# A nanobody against a Bosea carrier domain-containing protein

A methionine in a loop, accompanied by a valine and a leucine from a helix, offers a hydrophobic patch amid the charged side chains of our target, a carrier domain-containing protein from Bosea. The binder is a 125-residue nanobody. All structures and effects described here come from computation, and none from experiment.

Target sequence (possibly one domain of the protein): MSELNEAEASLVERLLDIIAREGLVDRAKLEMSADVTDIGLSQDDLTLVGNAIEREFDRDMLHDDALHACKSVRELIELIAGRVAETDTPLPNSPGA

Starting nanobody: QVQLVESGGGVVQTGDSLMLSCTVSGHVDDSYALGWFRQTPRKQREFVAAITLKYDIPIYGNSVKGRFTVSRDNAKNMVYLRMNSLKPEDTAVYFCAVIPLGAGPNISPDNVAYWGQGTQVTVSS

Predicted complex (target, then binder):
């Protein structure tokens, strides 16, 4: 059944996966309109999420006060995606390197 | 097969606003983004703005953040760029683009899947 289970994930899907893992939230509950407190993401969870994202992208770019100010999953994703894309250095696109 | 057609370019004055439109024909995978790059004659194409298809998350280049807004109309299969507070340095050919936002956060012209033909925006001082 798992013949095409590794389609390349979008940036947003990747961020949602990290949030679910670090926040111990069912991935299916991470709908964009969902309130972060209603789905069980505490301020401590948001700090852990921020740390995990900074490790994934190897950049210190997320402040706890900004993360804690997000009220919805959409706000959280917009903050993080904007930071990731804002100063990103493109990876070399090496054919077979 | 995907085709992108831009419209709305023109000549405006510093401080003016302008809205660009792009009509998208064909199927685009919803893991991608639709967006805009721009180019001046002696420079590489510069990322301007994009909006992700599945979740409608806007992403902006630093030079336009706060001044430009990307949006789309899913029913009309269109993406828009509203440009406010235009400056002479915004003068460029603006290209609609289909952008794969894969595992790496690499928004580069080398990674664009489809380009439009471009529309000229000229901002007079």
């Amino acid at each position: 059944m798992s013949e095409l289970n590794e389609a390349e994930a979008s940036l947003v899907e990747r961020l949602l996966d990290i949030i679910a893992r670090e926040g111990l939230v069912d991935r299916a509950k991470l709908e964009m309109s969902a309130d972060v407190t209603d789905i069980g993401l505490s301020q401590d969870d948001l700090t852990l999420v921020g740390n995990a994202i900074e490790r994934e992208f190897d950049r210190d770019m997320l402040h706890d006060d900004a993360l804690h100010a997000c009220k919805s999953v959409r706000e959280l994703i917009e903050l993080i995606a904007g930071r990731v894309a804002e100063t990103d250095t493109p990876l070399p696109n090496s054919p077979g390197a | 097969q995907v085709q992108l057609v831009e419209s709305g370019g023109g000549v405006v004055q510093t401080g003016d606003s302008l809205m660009l439109s792009c009509t998208v024909s064909g199927h685009v995978d919803d893991s991608y983004a639709l967006g805009w790059f721009r180019q001046t004659p002696r420079k590489q194409r510069e990322f301007v703005a994009a909006i992700t298809l599945k979740y409608d998350i806007p992403i902006y280049g630093n030079s336009v953040k706060g001044r430009f807004t990307v949006s789309r109309d899913n029913a009309k299969n269109m993406v828009y760029l509203r440009m406010n507070s235009l400056k002479p340095e915004d003068t460029a050919v603006y290209f609609c683009a289909v952008i794969p936002l894969g595992a790496g956060p690499n928004i580069s012209p080398d990674n664009v899947a489809y380009w439009g033909q471009g529309t000229q925006v000229t901002v007079s001082s």

Numbering runs sequentially along each chain, without an antibody numbering scheme.

In the starting model, the binder's CDR2 loop lays Y55 against that methionine, target M32, and against target V12, E13 and L16. Binder K54 forms a salt bridge with target E13, while the backbone hydrogen bonds of binder Y55 and D56 involve target R74. From CDR3, binder L101 and A103 make backbone hydrogen bonds with target L11 and R14. Each candidate is built on the best design so far, called the baseline, and compared with it.

## I57V

I57V seems to leave predicted affinity intact. Binder I57 rests against target V12, I77 and E78, and valine reaches the same residues despite being one carbon smaller. That extra carbon apparently adds little. The starting design remains the baseline.

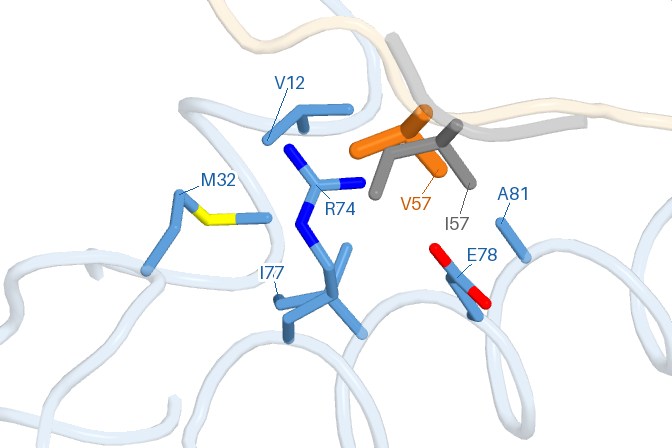
Binder I57V beside target V12, I77 and E78, with the old side chain in gray, the new one in orange and target residues in blue. The close-ups each come from a single predicted structure, whose polar contacts are dashed; the discussion ignores those that don't recur across predictions.

## N106Q and N111L

When you put N106Q and N111L into the binder, predicted affinity for the target holds. In CDR3, N106 only grazes target L91, and glutamine brushes target E86 and T87 just as lightly. Binder position 111 has no consistent partner before or after. With so little contact at stake, a tie is unsurprising, and neither replacement is kept.

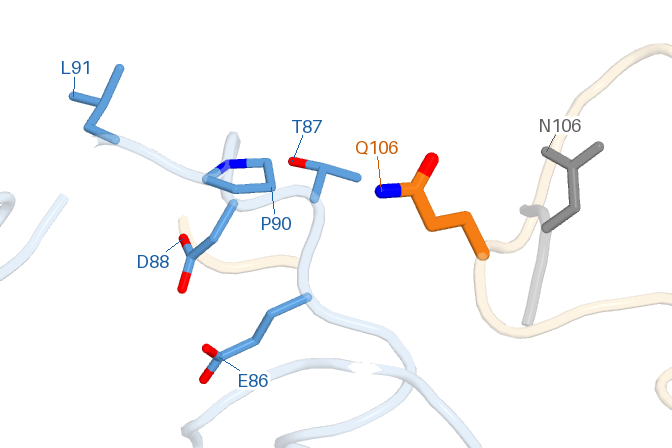
Binder N106Q near target E86, T87 and L91.

## Y55R

Relative to the baseline, Y55R seems to strongly disfavor complex formation in the model. Binder Y55 presses against target V12, E13, L16 and M32 and hydrogen-bonds to E13, whereas the arginine candidate cannot be placed on the target with confidence. Arginine might look like a good partner for glutamate, but a flexible, charged chain probably substitutes poorly for a ring on this largely hydrophobic patch. Tyrosine stays.

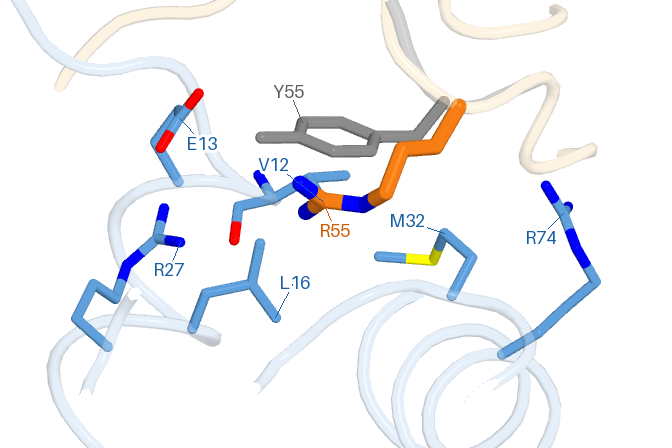
Binder Y55R laid onto the baseline's pose, among target V12, E13, L16 and M32.

## P105G and N106R

Together, P105G and N106R seem to enhance predicted affinity. Binder P105 sits against target F57 and V84, while glycine only skims target L11, V84 and A85. Binder R106 comes close to target R59, a pairing of like charges. Neither change looks helpful locally, but the pose shifts and binder L101 now nestles against target L11.

Glycine may free CDR3 to settle differently, although the two replacements cannot be judged separately. This candidate becomes the baseline.

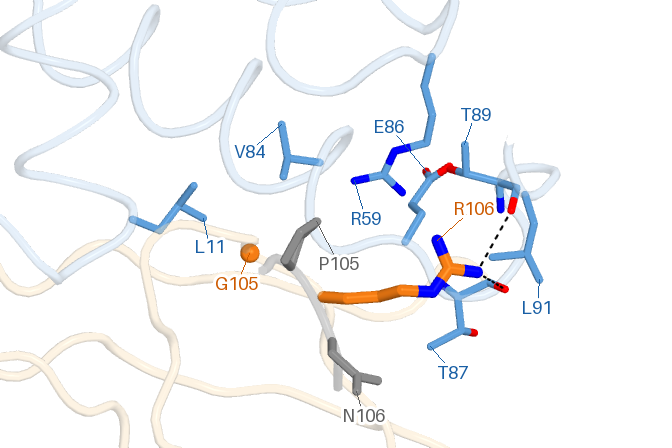
Binder P105G and N106R near target L11, R59 and V84.

## G105N and I107Y

When you put G105N and I107Y into the binder, predicted affinity falls sharply. In the baseline, binder G105 lies lightly against the target and I107 rests on target A85. The candidate has no reliable pose. Asparagine could restrict a backbone that benefits from glycine, or tyrosine could be too bulky beside A85. Both are dropped.

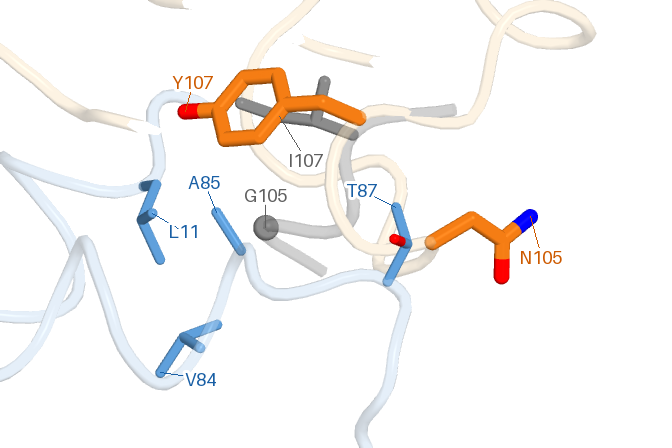
Binder G105N and I107Y laid onto the baseline's pose, near target L11, V84 and A85.

## Y32H

Relative to the baseline, Y32H seems to leave modelled complex formation unaffected. This CDR1 tyrosine makes only a glancing contact with target E3, and histidine finds no lasting partner. The pose shifts without evident benefit, suggesting that this position is peripheral. The baseline is unchanged.

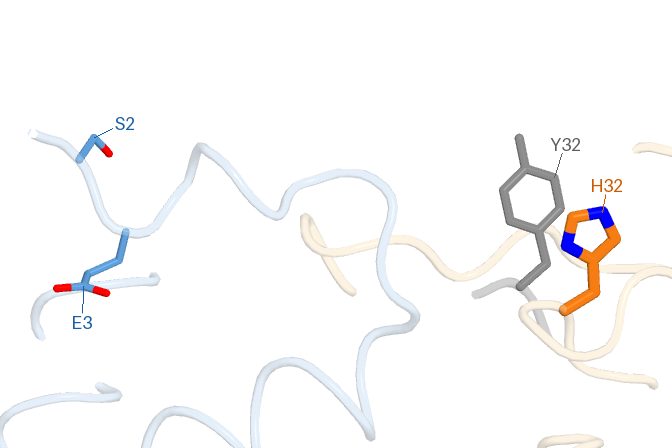
Binder Y32H near target S2 and E3.

## Y55K and P58Y

The pairing of Y55K and P58Y seems to diminish predicted affinity greatly. Binder K55 still lies against target L16 and M32 and keeps the backbone hydrogen bond to R74, but loses tyrosine's contacts with V12 and E13. The pose moves, and binder K54 loses its salt bridge to target E13. Binder Y58 trades proline's packing on target E78 for a backbone hydrogen bond to it.

Given the arginine result, losing Y55 is the likelier cause, though P58Y may contribute. Neither is retained.

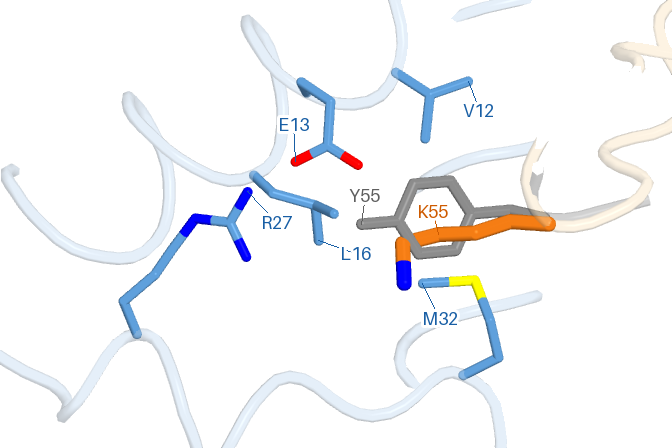
Binder Y55K among target V12, E13, L16 and M32.

## D56P

When you put D56P into the binder, predicted affinity falls. Position 56 keeps its backbone hydrogen bond to target R74, but neighboring binder Y55 loses its own. Binder I107 gains a backbone-to-backbone hydrogen bond with target A85, evidently without making up the difference. Proline's ring constrains the backbone and may distort this stretch of CDR2, so aspartate stays.

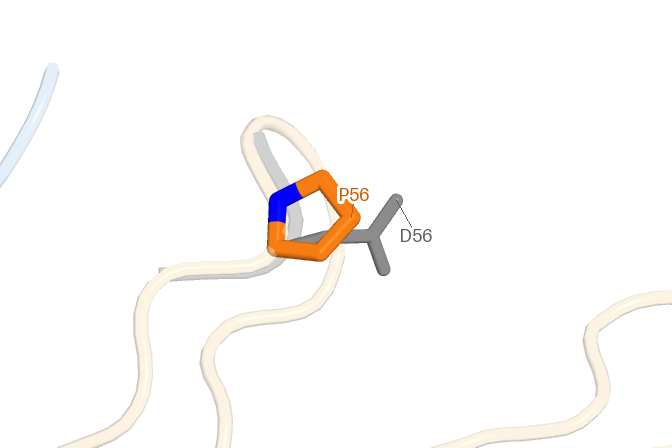
Binder D56P, with no target residue close enough to be drawn.

## Y55R on the current baseline

Relative to a baseline that now carries G105 and R106, Y55R again seems to strongly disfavor modelled complex formation. Tyrosine's contacts with target V12, E13, L16 and M32 give way to a complex with no dependable pose. The altered CDR3 apparently cannot compensate for losing the ring, and the replacement is discarded.

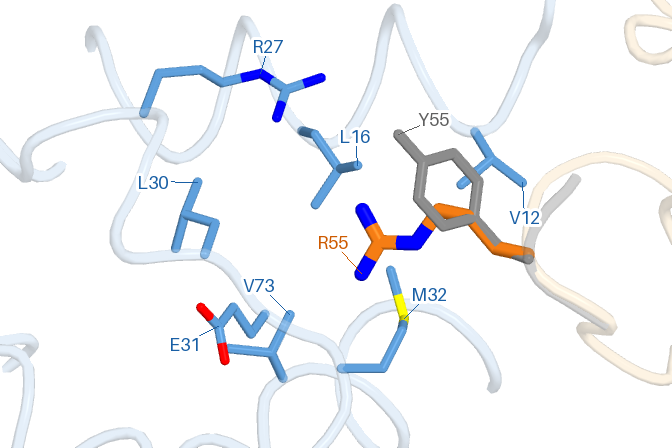
Binder Y55R laid onto the baseline's pose, near target V12, L16, R27 and M32.

## Y55V and I107L

Y55V combined with I107L seems to diminish predicted affinity severely. No convincing pose emerges, so we can only consider what is removed: binder Y55 from the patch around target M32, and binder I107 from target A85. Valine is hydrophobic, but short and unable to make tyrosine's side-chain hydrogen bond. Hydrophobicity alone may therefore be insufficient at position 55, although I107L could share the blame. The baseline stands.

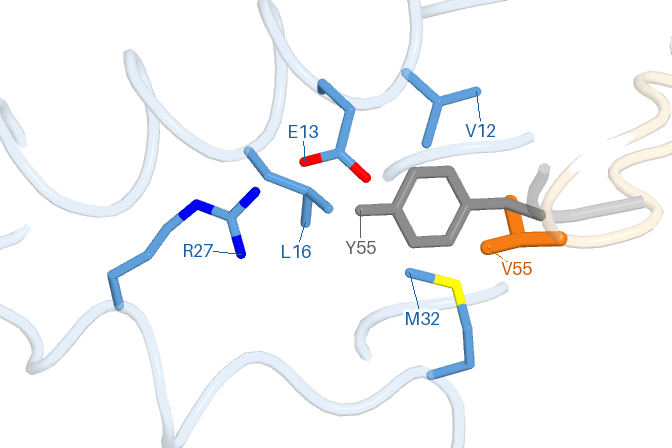
Binder Y55V beside target V12, E13, L16 and M32.

## P58L

When you put P58L into the binder, predicted affinity rises. Binder P58 simply rests on target E78, whereas leucine both rests on it and makes a backbone hydrogen bond to it. Binder N62 also gains a hydrogen bond to target E86.

Proline has no backbone NH, so replacing it plausibly frees a donor for the glutamate. Y58 makes a backbone bond to E78 too, in a candidate that fares badly, so this bond alone does not ensure a gain. P58L enters the baseline.

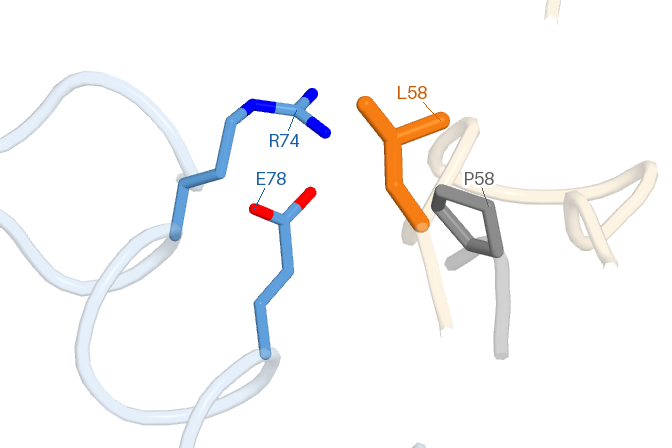
Binder P58L beside target R74 and E78.

## K54E and I57V

Relative to the baseline, K54E with I57V seems to favor modelled complex formation. Binder position 54 gives up its salt bridge with target E13 and places a like charge nearby, but gains a hydrogen bond to target S10. Binder V57 keeps isoleucine's partners. Elsewhere, binder S31 settles against target S10 and binder I107 gains a backbone-to-backbone hydrogen bond with target A85, while binder L101 loses its equivalent bond with target L11.

I57V alone is neutral in the starting design, which points toward K54E without isolating it on this baseline. The new contacts may outweigh the less favorable charge pairing. Both replacements are carried forward.

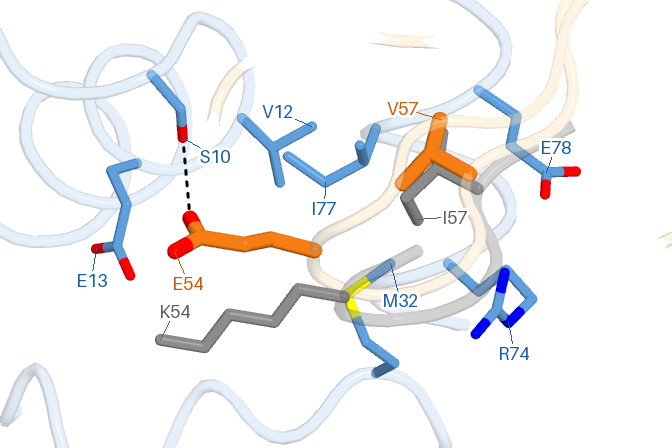
Binder K54E and I57V near target S10, V12, E13, I77 and E78.

## D56G and A113D

Together, D56G and A113D seem to diminish predicted affinity. Binder G56 preserves the backbone hydrogen bond to target R74, and binder position 113 has no stable target contact either way. Farther off, binder L101 loses its packing against target L11, and framework residue K65 approaches the like-charged target R83. Glycine may loosen CDR2, or the new aspartate may disturb CDR3, but the local contacts do not settle the cause. Neither replacement is kept.

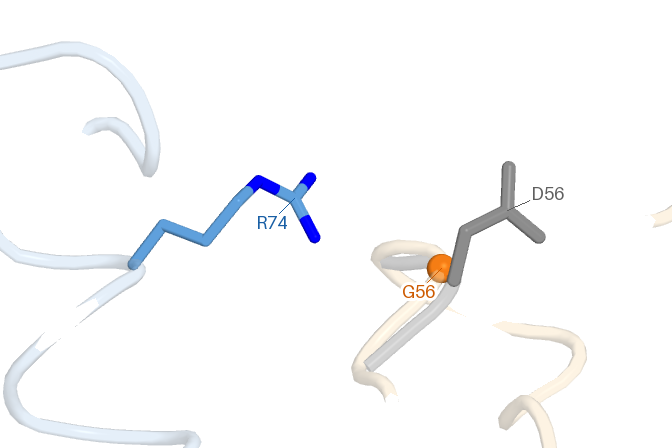
Binder D56G beside target R74.

## L53I

When you put L53I into the binder, predicted affinity holds. Although position 53 belongs to CDR2, neither side chain engages the target consistently. Exchanging one hydrophobic isomer for another presumably changes little here, and leucine remains.

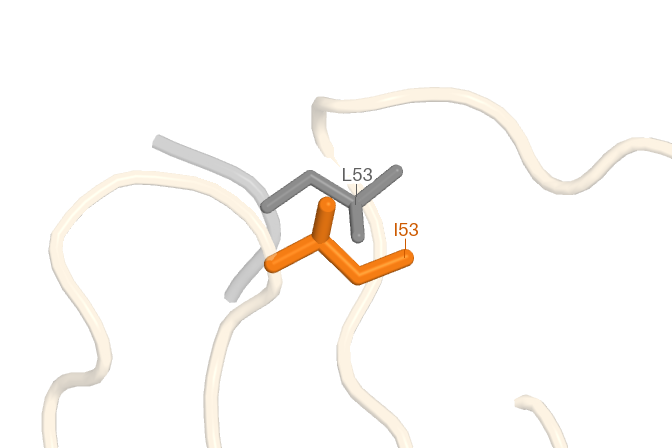
Binder L53I, with no target residue near enough to be shown.

## A103E and R106W

Relative to the baseline, A103E with R106W seems to disfavor modelled complex formation. Binder A103 makes a backbone hydrogen bond to target R14, while glutamate has no regular contact. Binder R106 by now lies against target R59 despite their shared charge, and tryptophan rests on target T87 and D88 instead. Either loss could matter, and the new packing apparently does not compensate. Both replacements are set aside.

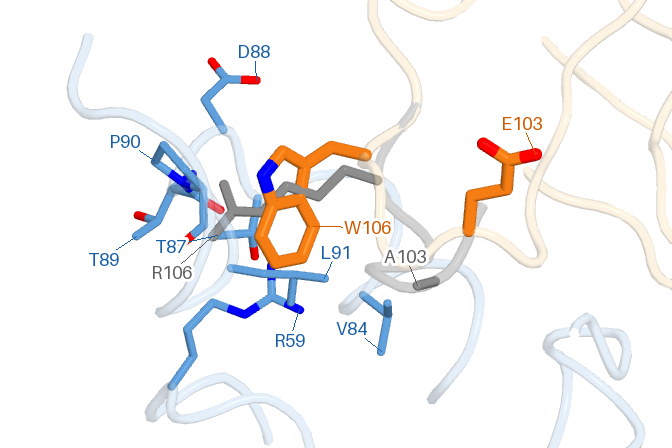
Binder A103E and R106W, with target R59, T87 and D88 among the residues drawn.

## V57Q and R106D

V57Q with R106D seems to diminish predicted affinity drastically. In the baseline, binder V57 contacts target V12, I77 and E78, and binder R106 contacts target R59. The candidate yields no trustworthy pose. Glutamine brings a polar amide to a largely hydrophobic spot, and aspartate, though opposite in charge to R59, may be too short to preserve the packing. Either could be responsible, and neither is adopted.

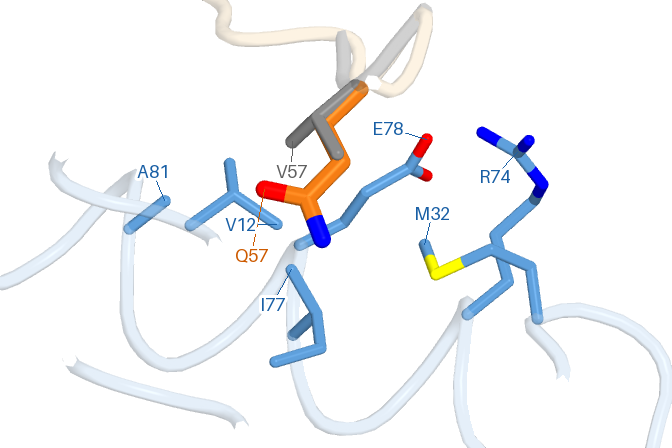
Binder V57Q laid onto the baseline's pose, near target V12, I77 and E78.

## The resulting design

The best design carries K54E, I57V, P58L, P105G and N106R. It is predicted to bind far better than the starting nanobody, and its modelled interface is confident.

Final sequence: QVQLVESGGGVVQTGDSLMLSCTVSGHVDDSYALGWFRQTPRKQREFVAAITLEYDVLIYGNSVKGRFTVSRDNAKNMVYLRMNSLKPEDTAVYFCAVIPLGAGGRISPDNVAYWGQGTQVTVSS

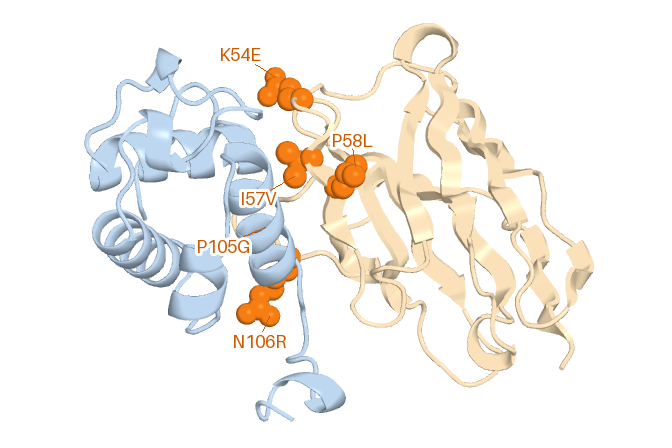
The whole final complex, with the target in pale blue, the binder in pale orange and side chains that differ from the start as orange spheres.

## What this target wants from a binder

The predictions favor an interface anchored by CDR2. Above all, they favor tyrosine at binder position 55, covering target V12, L16 and M32 and hydrogen-bonding to E13. Position 57 suits valine or isoleucine against target V12 and I77, and position 58 suits leucine, with both packing and a backbone bond to target E78. Aspartate is the best residue tried at 56, beside target R74. Glutamate at 54, bonded to target S10, does well alongside V57, so the original salt bridge appears dispensable.

In CDR3, the models favor the G105 and R106 pair, with L101 against target L11, a small A103 bonded through its backbone to target R14, and I107 against target A85. The replacements tried at binder positions 32, 53 and 111 make little difference.

The predictions argue against arginine at 55 and proline at 56. With less certainty, because these come in pairs, they also argue against lysine or valine at 55, glycine at 56, a polar residue at 57, and departures from the CDR3 residues at 103 and 105 to 107. Throughout, they favor preserving packing and backbone hydrogen bonds over matching charges alone.